Engineer: What is the target?

Analyst: A ToxN/AbiQ family toxin from a type III toxin-antitoxin system in Lactobacillaceae, possibly just one domain of it.

Engineer: Where is the site? The design is a 63-residue minibinder, and these are the sequences.

Target: MNKSHRPYLGIVLSINGFRYFAPLESSKPGKRVNSQLGYNVWDNPNGDDDPISFLLLNDMIPVDKACYTPINLDSEKKNNFEKYTLLLAEVNYIRPKEEAIMERAKKIYVNRTEKDIHFINKMCLDFKDLESRLTDYLAR

Starting binder: MLELYEAKNVFEVNDEEAKEKVKKALEELGVTENYELFRFPPDTYIIIYTDKDGSRKYVLVEV

Here is the predicted structure of the unmutated complex.
């Protein structure tokens, strides 16, 4: 766990009939995530300067609805304004790019599950194995 | 529509047995940093980490 990152913040995507949780990680100065592995998130529509967060699509995992809860932005605005401003910037960037993010996530999924690409096999989780394990656990 | 969510981890549940099993698994893996502890439902935890060769790996811990 990157201790400087906000713990377990992310988005939920629908891929192959599963809900996938894709984590958001705090950015680092001068760094960007590789488009084969994730999606860069900025606090401005043009992508000027450094990203503020990385959406780690290579680390997305299939989950059940009990594994995550929505963030209440109104509550964060009242209780932790600094965190709220970051969350708002992330949401405002991500929402209008939903189609692009979903398309990239599906491409990464296909690259890992249907192709034999050494870099992708090394850097992306075994999505099919995880789907099988989730299915088995839910069937218990 | 994409929204932001928080995902539960072992340290957000009141289950000391689960916490101990996860801690033991981390020790056996030799992993001290750059890992993620995520709850894989309903009673399993996933440790996602970077292996010595740079690969992204995971192990499941059942409680």
């Amino acid at each position: 766990m990157n201790k400087s990152h906000r713990p377990y913040l992310g988005i939920v995507l629908s891929i192959n009939g599963f809900r996938y949780f894709a984590p958001l990680e705090s950015s680092k100065p001068g760094k960007r995530v590789n488009s084969q592995l994730g999606y860069n998130v900025w606090d401005n529509p043009n992508g000027d300067d450094d990203p503020i967060s990385f959406l780690l699509l290579n680390d997305m995992i299939p989950v059940d609805k009990a594994c995550y809860t929505p963030i209440n932005l109104d509550s964060e605005k009242k209780n932790n304004f600094e965190k709220y401003t970051l969350l708002l910037a992330e949401v405002n960037y991500i929402r209008p790019k939903e189609e692009a993010i979903m398309e990239r996530a599906k491409k990464i999924y296909v690259n890992r599950t249907e192709k034999d690409i050494h870099f992708i096999n090394k850097m992306c989780l075994d999505f099919k194995d995880l789907e099988s394990r989730l299915t088995d656990y839910l069937a218990r | 529509m994409l929204e932001l969510y928080e995902a539960k981890n072992v340290f957000e549940v009141n289950d000391e047995e689960a916490k101990e099993k996860v801690k033991k698994a981390l020790e056996e893996l030799g992993v001290t940093e750059n890992y993620e502890l995520f709850r894989f439902p309903p009673d399993t935890y996933i440790i996602i980490y970077t292996d010595k060769d740079g690969s992204r790996k995971y192990v499941l811990v059942e409680v």

Analyst: The site spans target strands, loops and helices, including Y8 to V12, D59 to I71 and K122 to Y137. All structures and binding effects here are predictions, not experimental findings.

Engineer: The first candidate is A7L. Binder A7, in the first strand, makes a backbone hydrogen bond with target Y8 and touches F21. Better, worse or equivalent?

Analyst: Equivalent in the prediction, so the starting binder remains the working design. Leucine keeps those contacts and adds packing against target Y8 and C67, while binder E6 loses its salt bridge to target K83. There seems to be room for a larger side chain, but little reward.

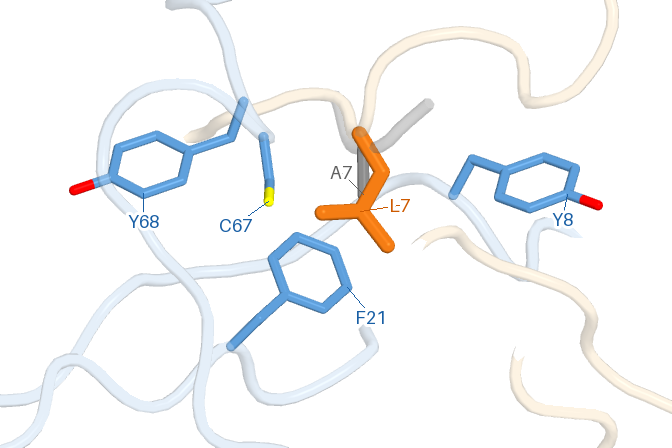
A7L beside target Y8, F21, C67 and Y68, with the old side chain gray, the new one orange and target residues blue. Only one of the repeated predictions is pictured each time, with dashes for its possible hydrogen bonds; only those that persist from model to model count as bonds in the text.

Engineer: Binder Y58, in the fourth strand, rests against target L125, D126 and L130 and hydrogen-bonds to D129. Could Y58R weaken the interaction?

Analyst: Yes, it is predicted to, and the swap is dropped. Of those target partners, arginine keeps only L125. Tyrosine probably suits this spot because its ring covers the leucines while its hydroxyl can reach the aspartate.

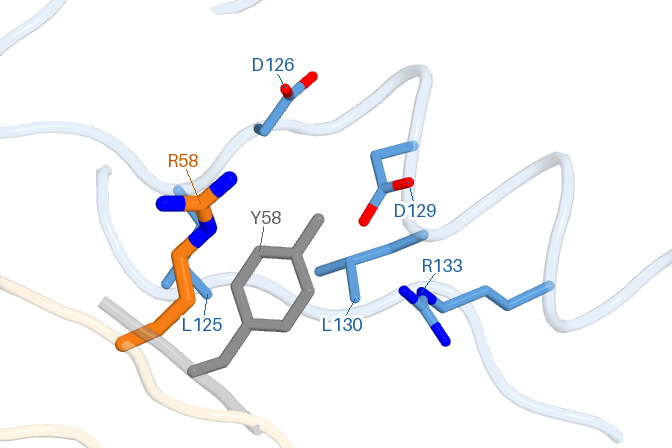
Y58R near target L125, D126, D129, L130 and R133.

Engineer: Is Y58R together with A7E, at the alanine beside target Y8 and F21, an upgrade?

Analyst: No, a predicted downgrade, also dropped. Binder E7 gains a hydrogen bond to target H5. Binder R58 now forms a salt bridge with target D59 and lies along M123 to L125, but still misses L130 and D129. Y58R already fares worse alone, so the effect of A7E is unclear.

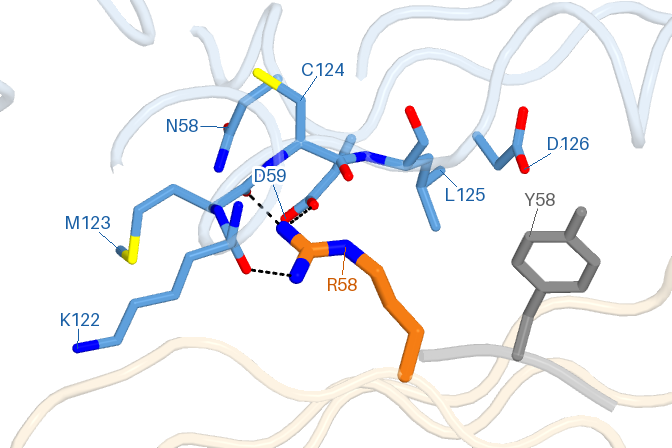
Y58R near target N58, D59 and K122 through D126.

Engineer: Next, L4M with Y58K, replacing that tyrosine again. Binder L4, in the opening loop, touches target L9, L87 and V91 and shares a backbone hydrogen bond with I71. How does this candidate rank?

Analyst: Below the working design in predicted binding, so neither swap stays. Methionine shifts toward target G10, L24 and I71, keeping V91. Lysine reaches target K122, C124 and L125 but, like arginine, abandons L130 and D129. That fits a need for the ring at binder position 58, though L4M may contribute.

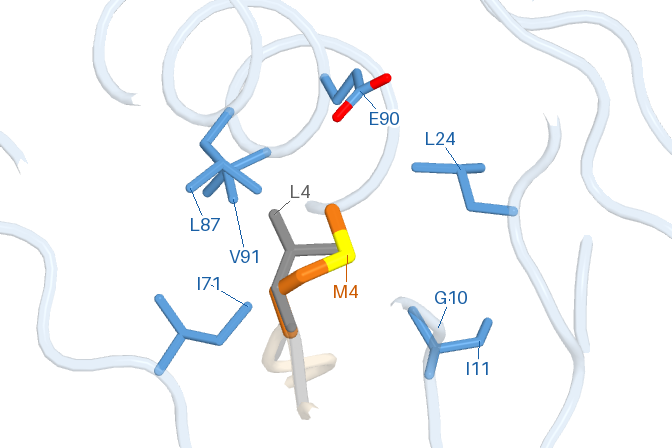
L4M among target G10, I11, L24, I71, L87, E90 and V91.

Engineer: Binder S55, in the fourth strand, leans on target K122. Is it fair to say S55N outperforms the working design?

Analyst: No, computed performance is on par, and serine stays. Asparagine only grazes target K122, suggesting that this side-chain contact matters little.

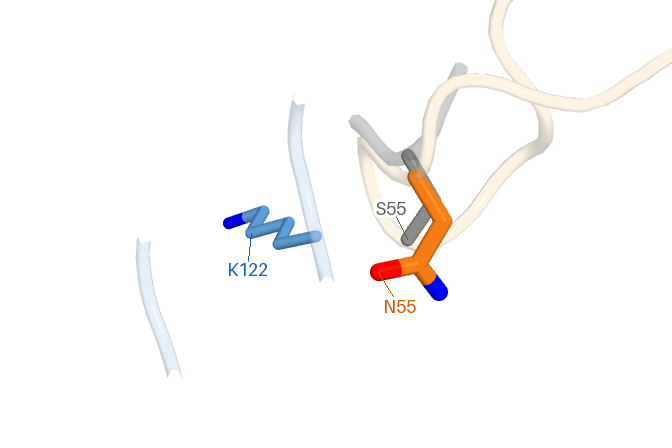
S55N beside target K122.

Engineer: Evaluate A7V with N9Y. Binder A7 sits by target Y8 and F21, and loop residue N9 also touches target Y8.

Analyst: A worse binder in the prediction, so both are discarded. Valine adds target Y68, while tyrosine finds no partner beyond Y8. Binder E6 loses target K83, and binder F40 loses target L130. The extra bulk may shift the binder, but neither swap can be singled out.

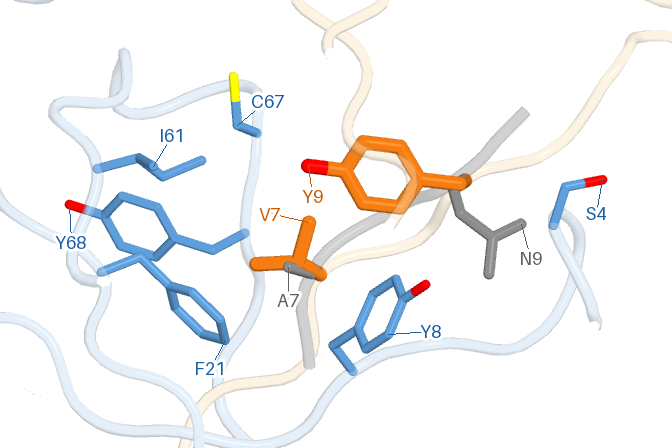
A7V and N9Y near target S4, Y8, F21, I61, C67 and Y68.

Engineer: Binder E36, in the second strand, lies close to target E25 and D59. Could E36F weaken binding?

Analyst: Unlikely; it is predicted to strengthen it, and this becomes the working design. Phenylalanine nestles against target P7, P23, L56 and D59. The swap probably helps in two ways, removing a negative charge from beside other negative charges and covering a largely nonpolar patch.

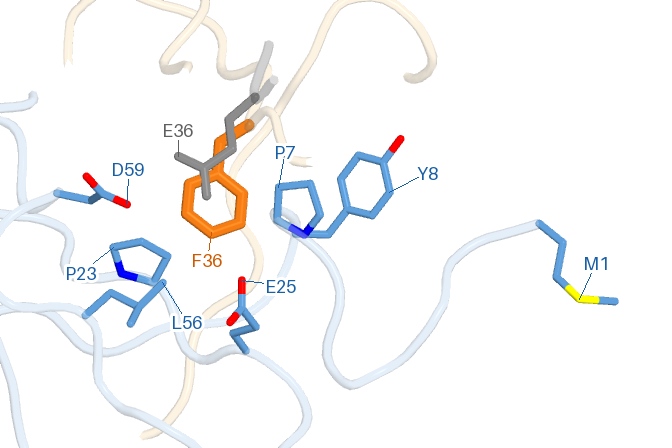
E36F among target M1, P7, Y8, P23, E25, L56 and D59.

Engineer: Now L2F with E6S. Binder L2 contacts target I11, I94, E98 and I101. Binder E6 pairs with the backbone of target T69, touches I71 and forms a salt bridge with K83. An upgrade?

Analyst: More of a sidegrade, as modelled, and it is not kept. Phenylalanine extends to target L13 and M102. Serine preserves the backbone pairing but gives up the salt bridge. A gain and a loss may cancel, or both may be minor.

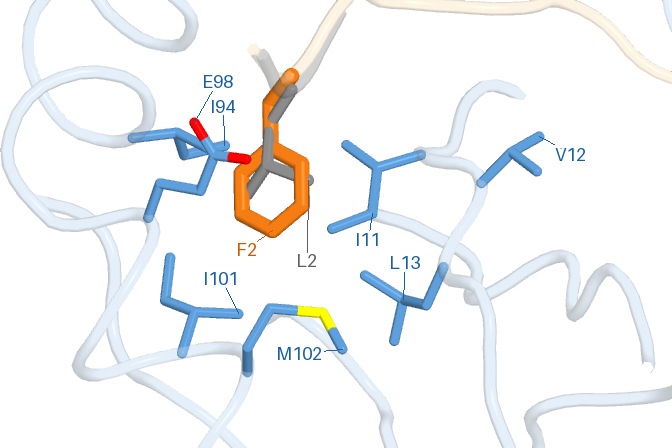
L2F among target I11, V12, L13, I94, E98, I101 and M102.

Engineer: Binder L60, in the fourth strand, lies against target R133. Where does L60F rank?

Analyst: Level with the working design in the prediction, so leucine stays. The ring adds target L130, while binder K8 loses its contacts with target A66 and C67. Either hydrophobic side chain appears adequate here.

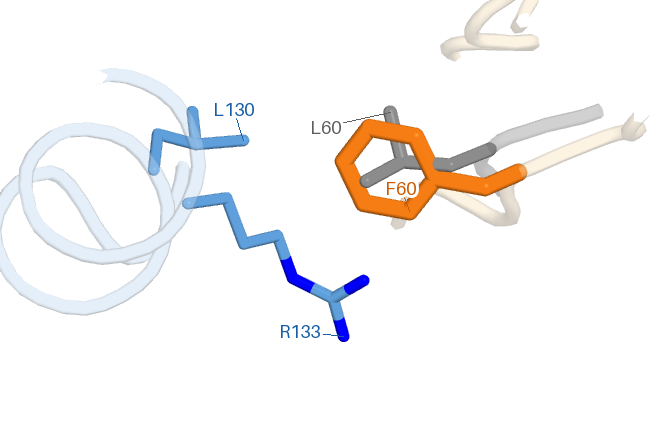
L60F beside target L130 and R133.

Engineer: Does L4Y with N9D outperform the working design? Binder L4 currently touches target L87 and V91 and bonds to the I71 backbone, and binder N9 touches target Y8.

Analyst: No, it is predicted to underperform and is set aside. Tyrosine reaches further, to target I11 and L24, and hydrogen-bonds to E90. But aspartate nearly loses target Y8, and binder M1 and E3 both let go of target R95. Either swap could be responsible; a busier side chain does not guarantee a better interface.

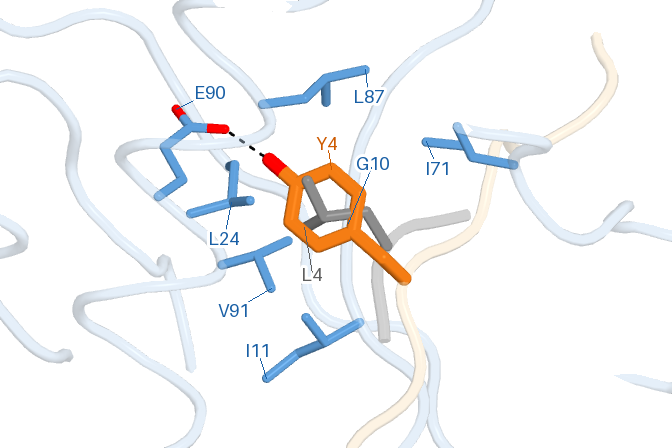
L4Y among target G10, I11, L24, I71, L87, E90 and V91.

Engineer: Binder Y5, in the first strand, pairs with the backbone of target G10 and covers I11, V12 and Y68 to P70. Is Y5H better, worse or equivalent?

Analyst: Equivalent as computed, and tyrosine stays. Histidine retains all of those target partners except I11, so a smaller ring seems able to do much the same job.

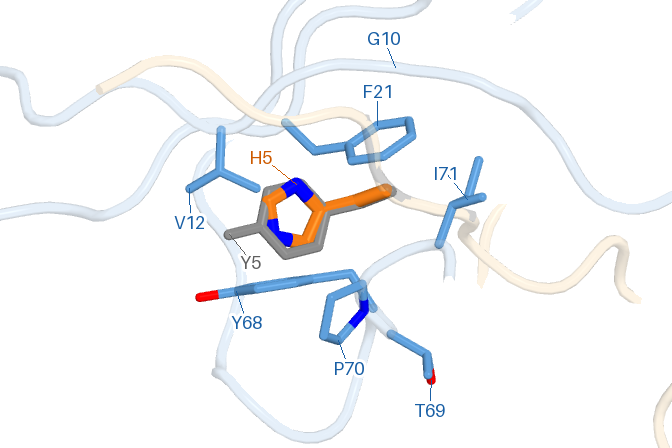
Y5H among target G10, V12, F21, Y68, T69, P70 and I71.

Engineer: R39L and P41A both fall in the second strand. Binder R39 only brushes target C67, while P41 contacts target D64, C67 and L134. Could the pair weaken the interaction?

Analyst: Unlikely; the prediction is stronger binding, and both swaps join E36F in the working design. Leucine settles against target C67, and alanine trades proline's partners for target Y137. A nonpolar side chain plausibly suits the cysteine better, and removing proline may relax the strand. They arrive together, so neither earns the credit alone.

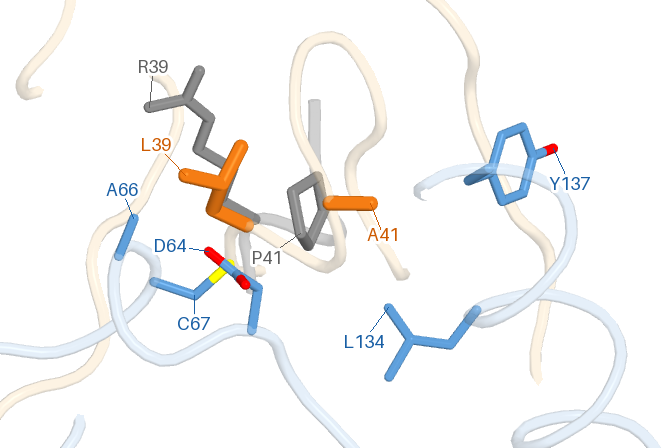
R39L and P41A near target D64, A66, C67, L134 and Y137.

Engineer: In this working design, binder S55 just skims target K122, and binder K57 skims target L125. Is S55N with K57R an upgrade?

Analyst: No, a predicted sidegrade, and it is not adopted. Both new side chains remain at the fringe of the interface, which probably explains why so little changes.

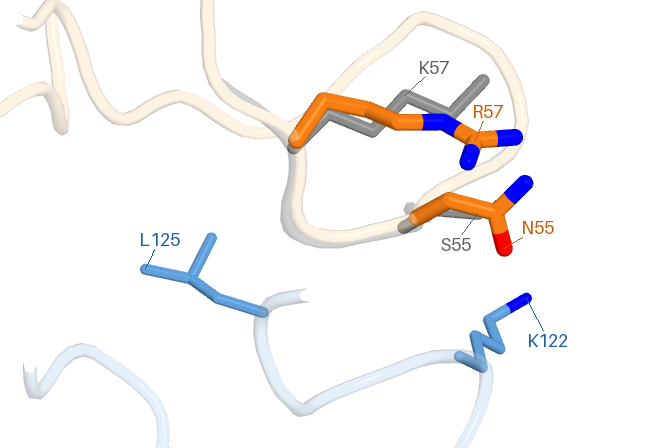
S55N and K57R near target K122 and L125.

Engineer: Binder E33 sits in a loop with no lasting contact to the target. How does E33D rank?

Analyst: Level in predicted binding, so glutamate remains. Aspartate keeps the charge and is likewise out of contact.

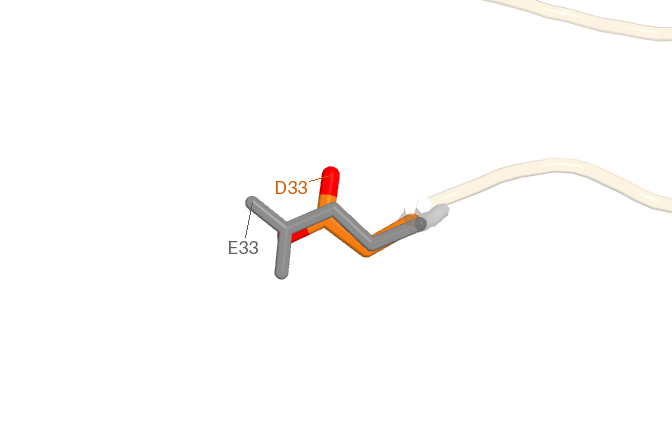
E33D, with no target residue close enough to be drawn.

Engineer: Does combining E33D, away from the target, with S55N, at the edge of target K122, beat the working design?

Analyst: No, the prediction puts them on par, and neither is kept. Neither side chain gains a partner. Some contacts elsewhere slip, including the hydrogen bond from binder D53 to target K122, without evident cost.

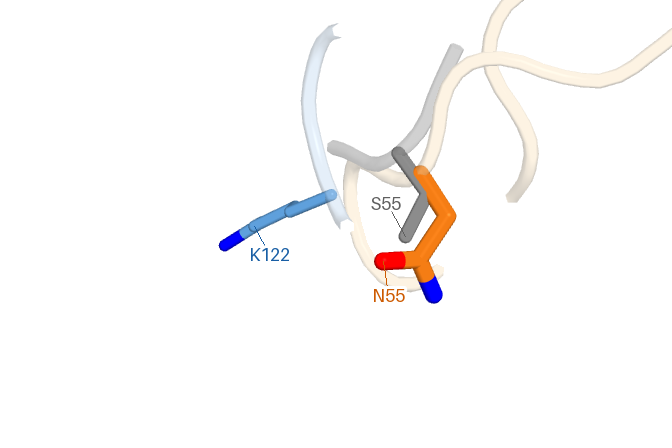
S55N next to target K122.

Engineer: Evaluate S55N alone on this working design, where the serine hardly meets target K122.

Analyst: Equivalent again in the prediction, so serine stays. Asparagine is just as loosely engaged, consistent with a position indifferent to this change.

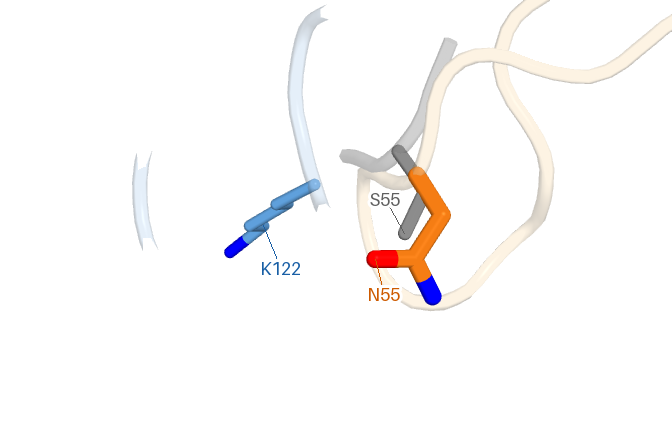
S55N near target K122.

Engineer: Which design comes out best overall?

Analyst: The one carrying E36F, R39L and P41A. It is predicted to bind far better than the start, with a confidently modelled interface.

Final binder: MLELYEAKNVFEVNDEEAKEKVKKALEELGVTENYFLFLFAPDTYIIIYTDKDGSRKYVLVEV

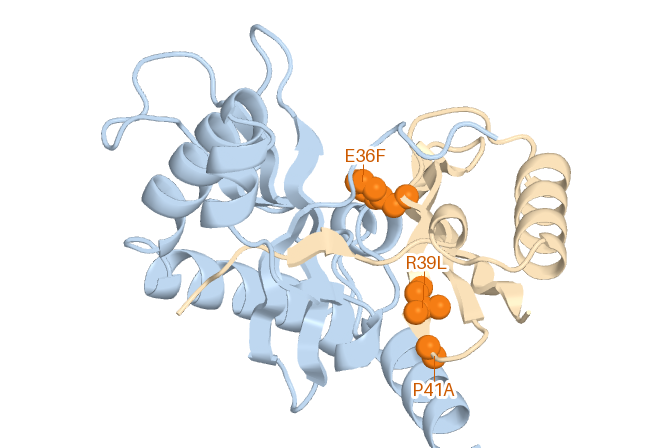
The whole final complex, with the target pale blue, the binder pale orange and the side chains that differ from the start as orange spheres.

Engineer: So what does this target want from a binder?

Analyst: The predictions favor backbone pairing supported by hydrophobic side chains. Binder residues 4 to 8 hydrogen-bond to the backbone of target I71, G10, T69, Y8 and C67, while binder L2 and L4 cover nonpolar patches at target I11, I101, L87 and V91. Binder F38 and F40, never varied, lay rings against target F21 and I61, and against L130 to Y137, respectively.

The clearest preferences are at binder position 36, where phenylalanine beats an acid near target E25 and D59, and position 58, where tyrosine spans target L125 and L130 and bonds to D129. Leucine at 39 with alanine at 41 is favored as a pair. Binder positions 5 and 60 accept a different ring and a larger hydrophobe, respectively, while conservative swaps at 33, 55 and 57 change little.

The predictions argue against a negative charge at binder position 36 and against arginine, and probably lysine, at 58. Swaps at 4 and 9 deserve caution, since every candidate containing one ranks lower, although always alongside another change.